Side-chain changes in a minibinder against a Maritimibacter SRPBCC protein

The surface this binder covers is a mostly helical face of an SRPBCC domain-containing protein from Maritimibacter, where hydrophobic and polar side chains lie side by side, bordered by a strand and loops. The 93-residue minibinder meets it mainly with its first two helices. All structures and effects on binding described here come from computational prediction, not from measurements at the bench.

Target sequence, possibly one domain of the full protein: MTEPLVSAATLIETNANACYEAFADPTQMCRFWFPRSTGRLETGARVSWFLSDASDAIEIPVRVISAVSGTEIVLDWGDPDAPTRVTFNFEDRDGQTVIRITETGHAGSGDEKLATVLDSQGGFNQLVIAAKAWLEHGVAVDIVSAHVT

Starting binder: GKTREEIMEELREEYMEHLLQQLEIFESVRPISPFRGLFEEYVFNFLKDMSEEEFEEFAEKFRERLEERGFDEEKIEEILEIIREAYERFRRR

Computed backbone of the complex, before any changes:
Amino acid sequence: MTEPLVSAATLIETNANACYEAFADPTQMCRFWFPRSTGRLETGARVSWFLSDASDAIEIPVRVISAVSGTEIVLDWGDPDAPTRVTFNFEDRDGQTVIRITETGHAGSGDEKLATVLDSQGGFNQLVIAAKAWLEHGVAVDIVSAHVT
Amino acid sequence: GKTREEIMEELREEYMEHLLQQLEIFESVRPISPFRGLFEEYVFNFLKDMSEEEFEEFAEKFRERLEERGFDEEKIEEILEIIREAYERFRRR
């Protein structure tokens, strides 16, 4: 029986460093993903992502495990007692980039785990599309607001 | 360059491919109900602003893609019903 793995990937028509920077640089990431962030993604950083610009917005704690410029970001996020691990890979393909995002470590079992995994999968499917819109066209798609509706 | 509408069409098509991949990963034997949220998000983000004519064209294309991927007719109808219900709920006016 195949274990479910949250995984989303897309081909972006720009270089790997640009794709990496879209996620690592909060002035870019906040245009297509979470609307507010407390800092750049760097190895060892602890940052917070927020679901809205409000002062009382829900906060997602993020711990950056490693960030290799132009190549990979690995982070833990969510409930500090039960974080999941997200890996962003940026693979050069003749001047274009395959962005691949995976998530592991979901708690629970059976239908409870499946529900959590599917929710994450929906979010990452939206994310790779939002990243493509931003990187290729400068278009901001509001996926965080839509996800909670 | 491409118009915004052409860009949105490309994004819509790519998202559809992601949904199809996800459905295959979790196998056709599982009930569709756990996937309702994924379909509703897709409709809200990409389909709700379509005219009824455009939506019907989309629905027929999506049916063809599900058939190509080997989903049985009962499951295809269930998926399309979820999508249509969401479209009617979220569409403008």

Each mutant is made from the best design so far and compared with it. Changes always refer to the binder.

Y15M, in the first helix, is predicted to be tolerated. The binder's Tyr15 lies against target Asn125, Gln126 and Ile129, and methionine reaches only the two polar residues. Binder Leu11 also loses touch with target Lys132, while binder Gln22 gains a hydrogen bond to the backbone of target Leu118. A long, uncharged side chain seems an adequate substitute for the ring, but with no gain, tyrosine stays.

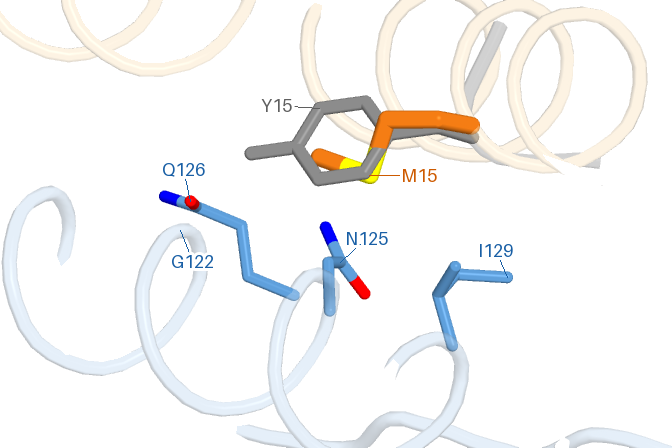
Y15M near target Asn125, Gln126 and Ile129, with the old side chain in gray, the new one in orange and target residues in blue. Here and below, any dashes link polar atoms that lie close in one sampled model; the text counts only contacts that most of the models share.

The calculation disfavors Y15D. The binder can no longer be placed reliably on the target. Aspartate is shorter than tyrosine or methionine, and it probably leaves a gap while bringing a charge close to the target's hydrophobic Ile129.

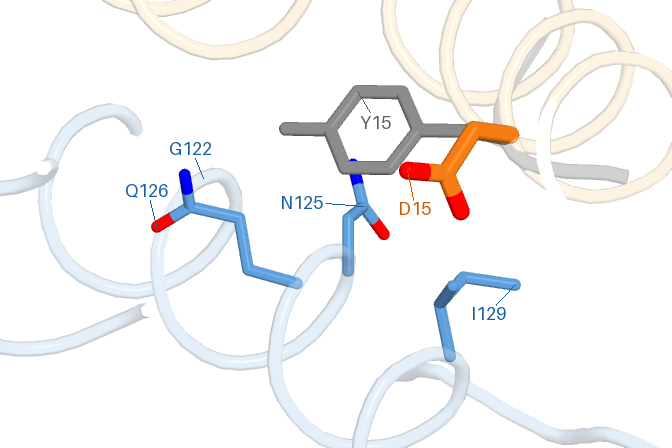
Y15D laid onto the earlier design's pose, beside target Asn125, Gln126 and Ile129.

F35L, early in the second helix, is predicted to be damaging. Binder Phe35 rests on target Leu118, and with leucine in its place the binding arrangement becomes uncertain. Hydrophobicity alone appears insufficient here, perhaps because the ring's broad face is needed to cover Leu118.

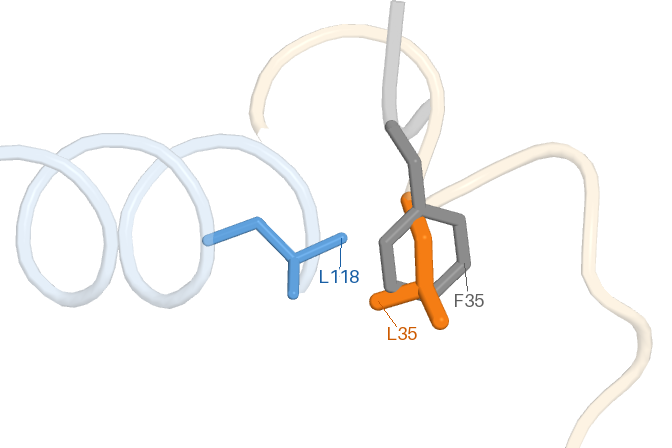
F35L next to target Leu118.

H18Y is disfavored by the calculation. Binder His18, in the first helix, fits against target Asn125, Val128 and Ile129, whereas the mutant finds no dependable position. Tyrosine is also aromatic, but it may be too long for the space.

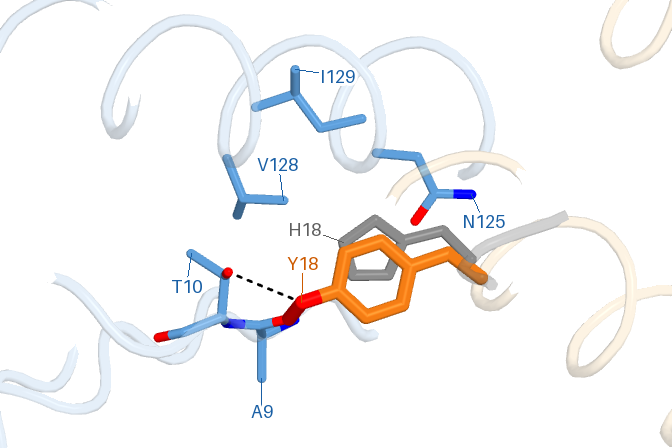
H18Y among target Ala9, Thr10, Asn125, Val128 and Ile129.

Y42Q is predicted to be strongly advantageous. Binder Tyr42, in the second helix, makes no consistent contact with the target. Glutamine hydrogen-bonds to the backbone of target Leu118 and lies over Gly122, while its own backbone bonds to target Gln126. Glycine leaves the target's main chain exposed, which plausibly suits a slim amide better than a bulky ring. Binder Phe35 also gains contact with target Asp111, and binder Glu41 gives up its contacts with target His147 but escapes the like charge of Asp119. This mutant becomes the best design so far.

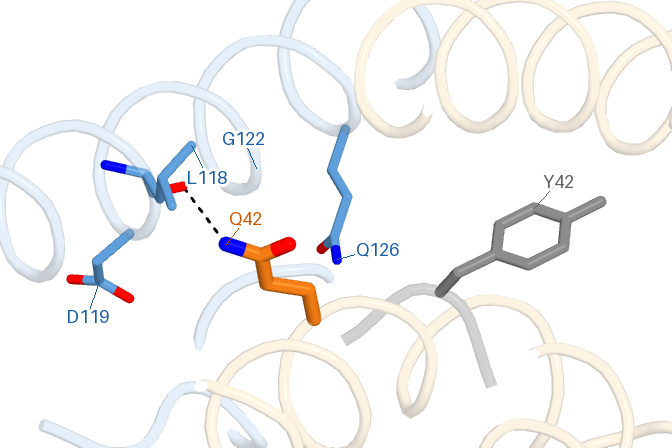
Y42Q with the old binder laid onto the new pose, near target Leu118, Asp119, Gly122 and Gln126.

For K48F, the prediction is that the change is tolerated. Binder Lys48, in the second helix, hydrogen-bonds to the backbone of target Asp142, and phenylalanine forms no lasting contact in its place. Binder Arg93 picks up a contact with target Thr149. The lysine's bond seems to be worth little, though the change brings no benefit and is not kept.

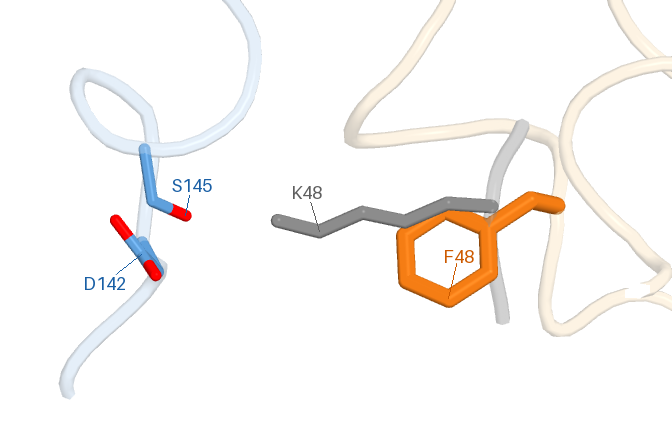
K48F near target Asp142 and Ser145.

I7G is predicted to be severely damaging. Binder Ile7, early in the first helix, leans on target His137, and without it no credible complex emerges. Glycine both removes the hydrophobic side chain and tends to loosen helices, so either effect could be responsible.

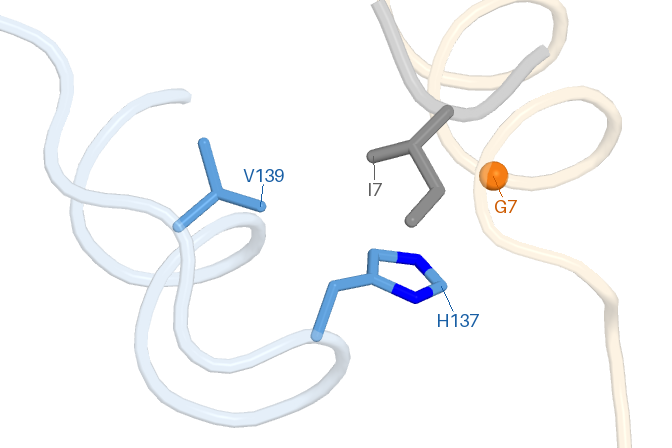
I7G beside target His137 and Val139.

The calculation treats K48Y as neutral. The bond from binder Lys48 to the backbone of target Asp142 again disappears, and tyrosine finds no regular partner despite its hydroxyl. Together with the phenylalanine mutant, this suggests a permissive position at the rim. Lysine stays.

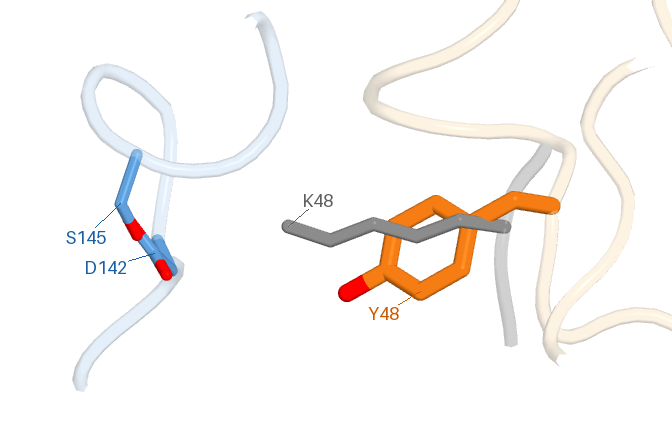
K48Y near target Asp142 and Ser145.

I25R is favored by the calculation. Binder Ile25, in the first helix, does not consistently reach the target. Arginine extends to target Pro4 and Leu5, hydrogen-bonding to the Leu5 backbone and to Gln121. Its length and polar tip appear to let it link the target's N-terminal loop with the helical face. Next door, binder Phe26 gains contacts with target Val117 and Gln121. Arg25 joins Gln42 in the best design so far.

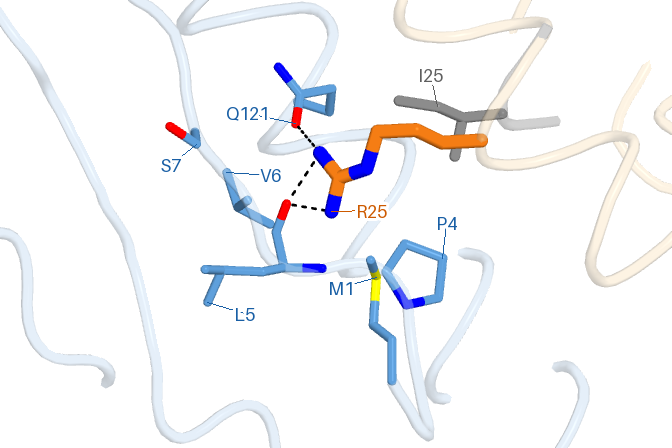
I25R with target Pro4, Leu5, Val6, Ser7 and Gln121.

S51D is predicted to be tolerated. The position lies in a binder loop after the second helix, and neither serine nor aspartate engages the target. The added charge presumably faces solvent, and the change is not carried forward.

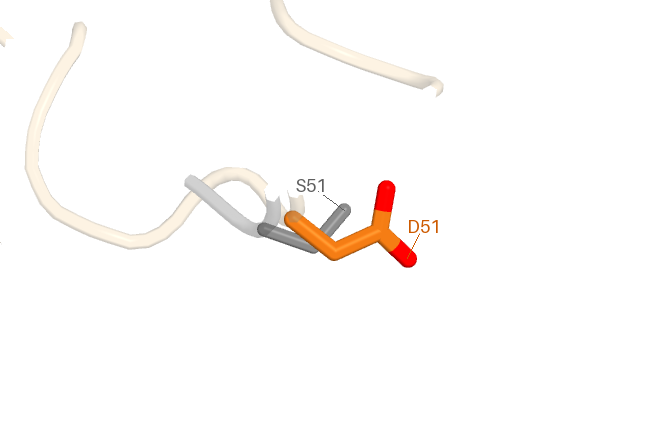
S51D, with no target residue close enough to be drawn.

M50L, in the same loop, also comes out as neutral in the calculation. Neither side chain has a stable contact with the target, and although binder Phe26 slips away from target Gln121, one hydrophobic residue seems to serve about as well as the other. Methionine is retained.

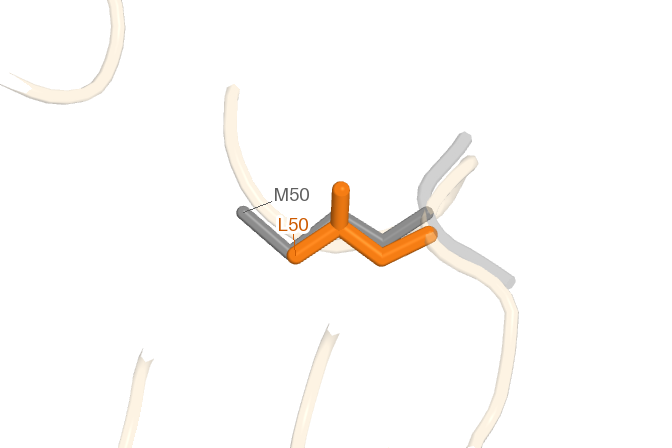
M50L, with no target residue near enough to appear.

The calculation disfavors F46L. Binder Phe46, in the second helix, covers target Gln126 and Ile129, and leucine holds neither. Binder Gln22 and Leu38 both lose target Leu118, Leu38 also loses Asp119, and binder Glu41 returns to the like charge of that aspartate. The ring probably helps seat the whole helix, which would explain losses so far from the change.

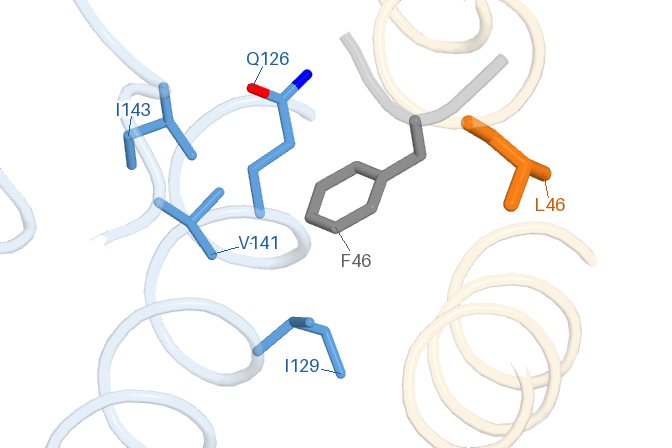
F46L near target Gln126, Ile129, Val141 and Ile143.

R25L is predicted to be damaging. The contacts of binder Arg25 with target Pro4, Leu5 and Gln121 all vanish, and binder Phe26 loses Gln121 too. Leucine behaves like the original isoleucine, supporting the idea that this position needs reach and hydrogen-bond donors.

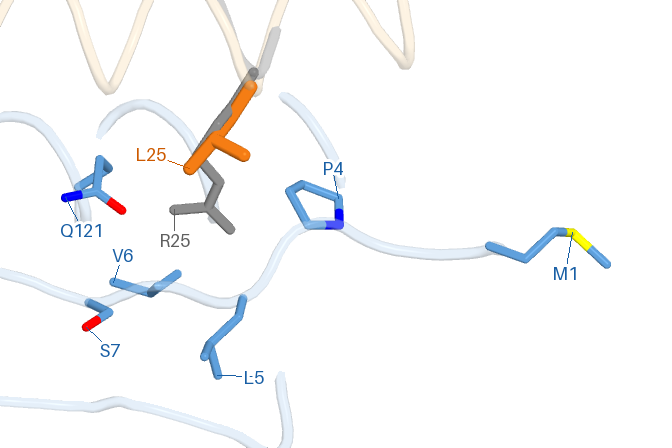
R25L with target Pro4, Leu5, Val6, Ser7 and Gln121.

P34A, near the start of the second helix, is predicted to be advantageous. Neither proline nor alanine makes a persistent contact with the target, so contacts do not explain the gain. Freeing the backbone beside binder Phe35 might let the helix settle differently, but that is conjecture. Ala34 is carried into the best design so far.

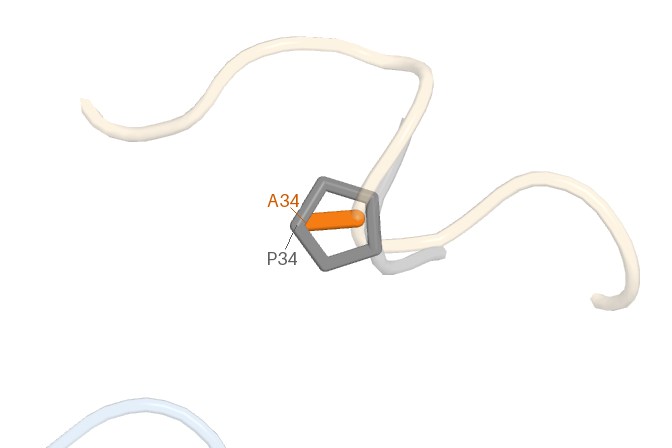
P34A, with no target residue within drawing range.

N45P is disfavored by the calculation. Binder Asn45, in the second helix, hydrogen-bonds to target Gln126 and the backbone of Ile143, whereas proline only touches Ala146. Binder Gln22 gains a bond to the target's Leu118 backbone and binder Phe46 reaches target Val141, but binder Phe35 loses target Asp111, and both it and Leu38 lose Ala115. Proline probably costs twice, removing the amide's bonds and distorting the helix.

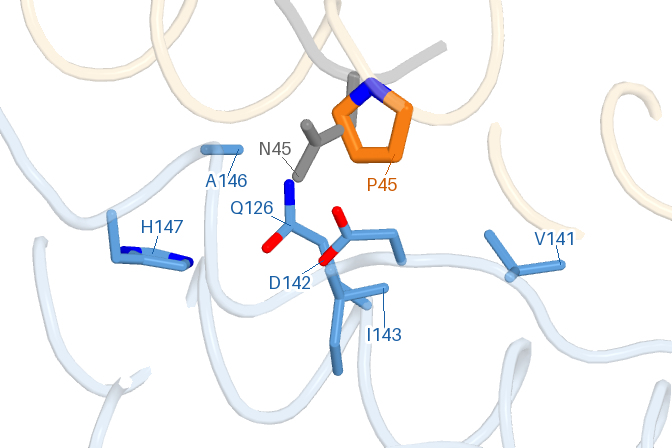
N45P among target Gln126, Asp142, Ile143, Ala146 and His147.

The calculation finds L11Q severely damaging. Binder Leu11, in the first helix, nestles among target Ile129, Lys132 and Ala133, and with glutamine the binder has no well-defined placement. These residues, counting the lysine's hydrocarbon stem, form a nonpolar patch where an amide would likely shed water without finding partners.

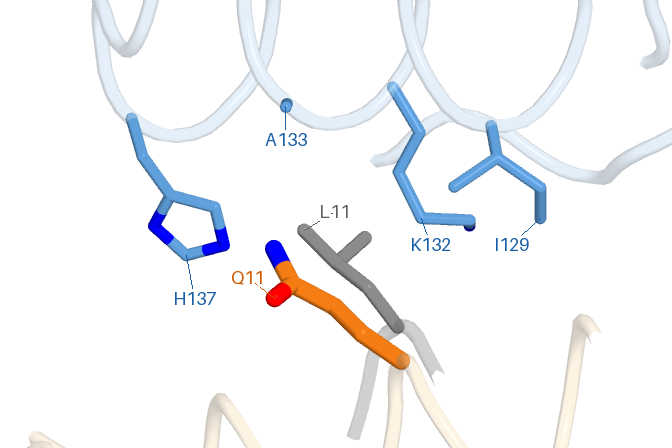
L11Q laid onto the earlier design's pose, with target Ile129, Lys132, Ala133 and His137.

Q42R is predicted to be damaging. Arginine keeps the contact with target Gly122 and the backbone bond to Gln126, adds Gly123, and forms a salt bridge and a main-chain hydrogen bond with target Asp119. However, the bond from binder Gln42 to the target's Leu118 backbone is gone, and binder Phe44 leaves target Ala146. With both tyrosine and arginine faring worse than glutamine, a close fit seems to matter more here than size or charge pairing.

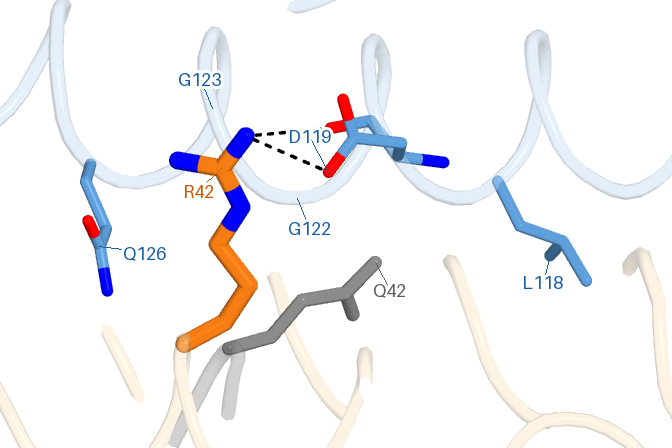
Q42R near target Leu118, Asp119, Gly122, Gly123 and Gln126.

H18R is strongly disfavored by the calculation. Binder His18 sits against target Asn125, Val128 and Ile129, and with arginine the prediction cannot settle on a complex. As with tyrosine, a longer side chain may crowd the site, and a charge beside valine and isoleucine could account for the heavier penalty.

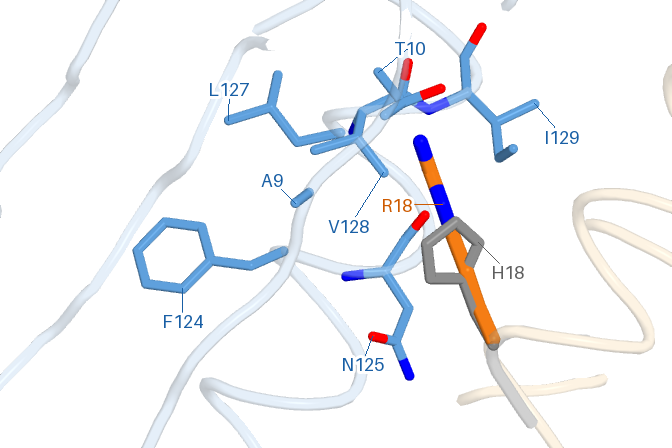
H18R laid onto the earlier design's pose, near target Ala9, Thr10, Asn125, Val128 and Ile129.

The best design overall is I25R+P34A+Y42Q. The calculation strongly favors it over the starting binder, and its interface is predicted with confidence.

Final binder: GKTREEIMEELREEYMEHLLQQLERFESVRPISAFRGLFEEQVFNFLKDMSEEEFEEFAEKFRERLEERGFDEEKIEEILEIIREAYERFRRR

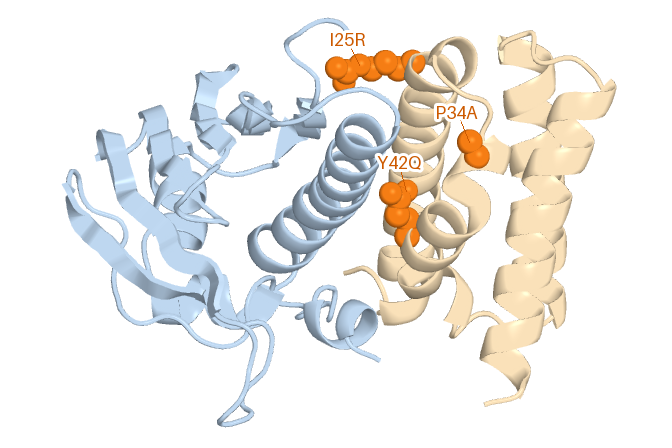
The final complex, with the target in pale blue, the binder in pale orange and the side chains that differ from the start as orange spheres.

The predictions favor a binder that covers the hydrophobic residues along the target's helix. On the binder, that means Ile7 against target His137, Leu11 in the patch around Ile129 and Ala133, and phenylalanine rings at positions 35 and 46 over Leu118 and Ile129, respectively. Position 15 accepts tyrosine or methionine, while position 18 does best with the compact histidine. Binder Phe26 and Leu38 add cover around target Leu118, and binder Glu14 and Arg30 pair with target Lys132 and Asp111, though none of these four is tested by a change.

The favored polar side chains are those that reach the target's backbone: binder Arg25 to Leu5, Gln42 to Leu118 and Asn45 to Ile143. Alanine is preferred to proline at binder position 34 for reasons that remain unclear, and positions 48, 50 and 51 tolerate the changes tried. The calculations argue against glycine at 7, a polar residue at 11, a short acid at 15, longer side chains at 18, bulky ones at 42, proline at 45, and leucine at 25, 35 or 46.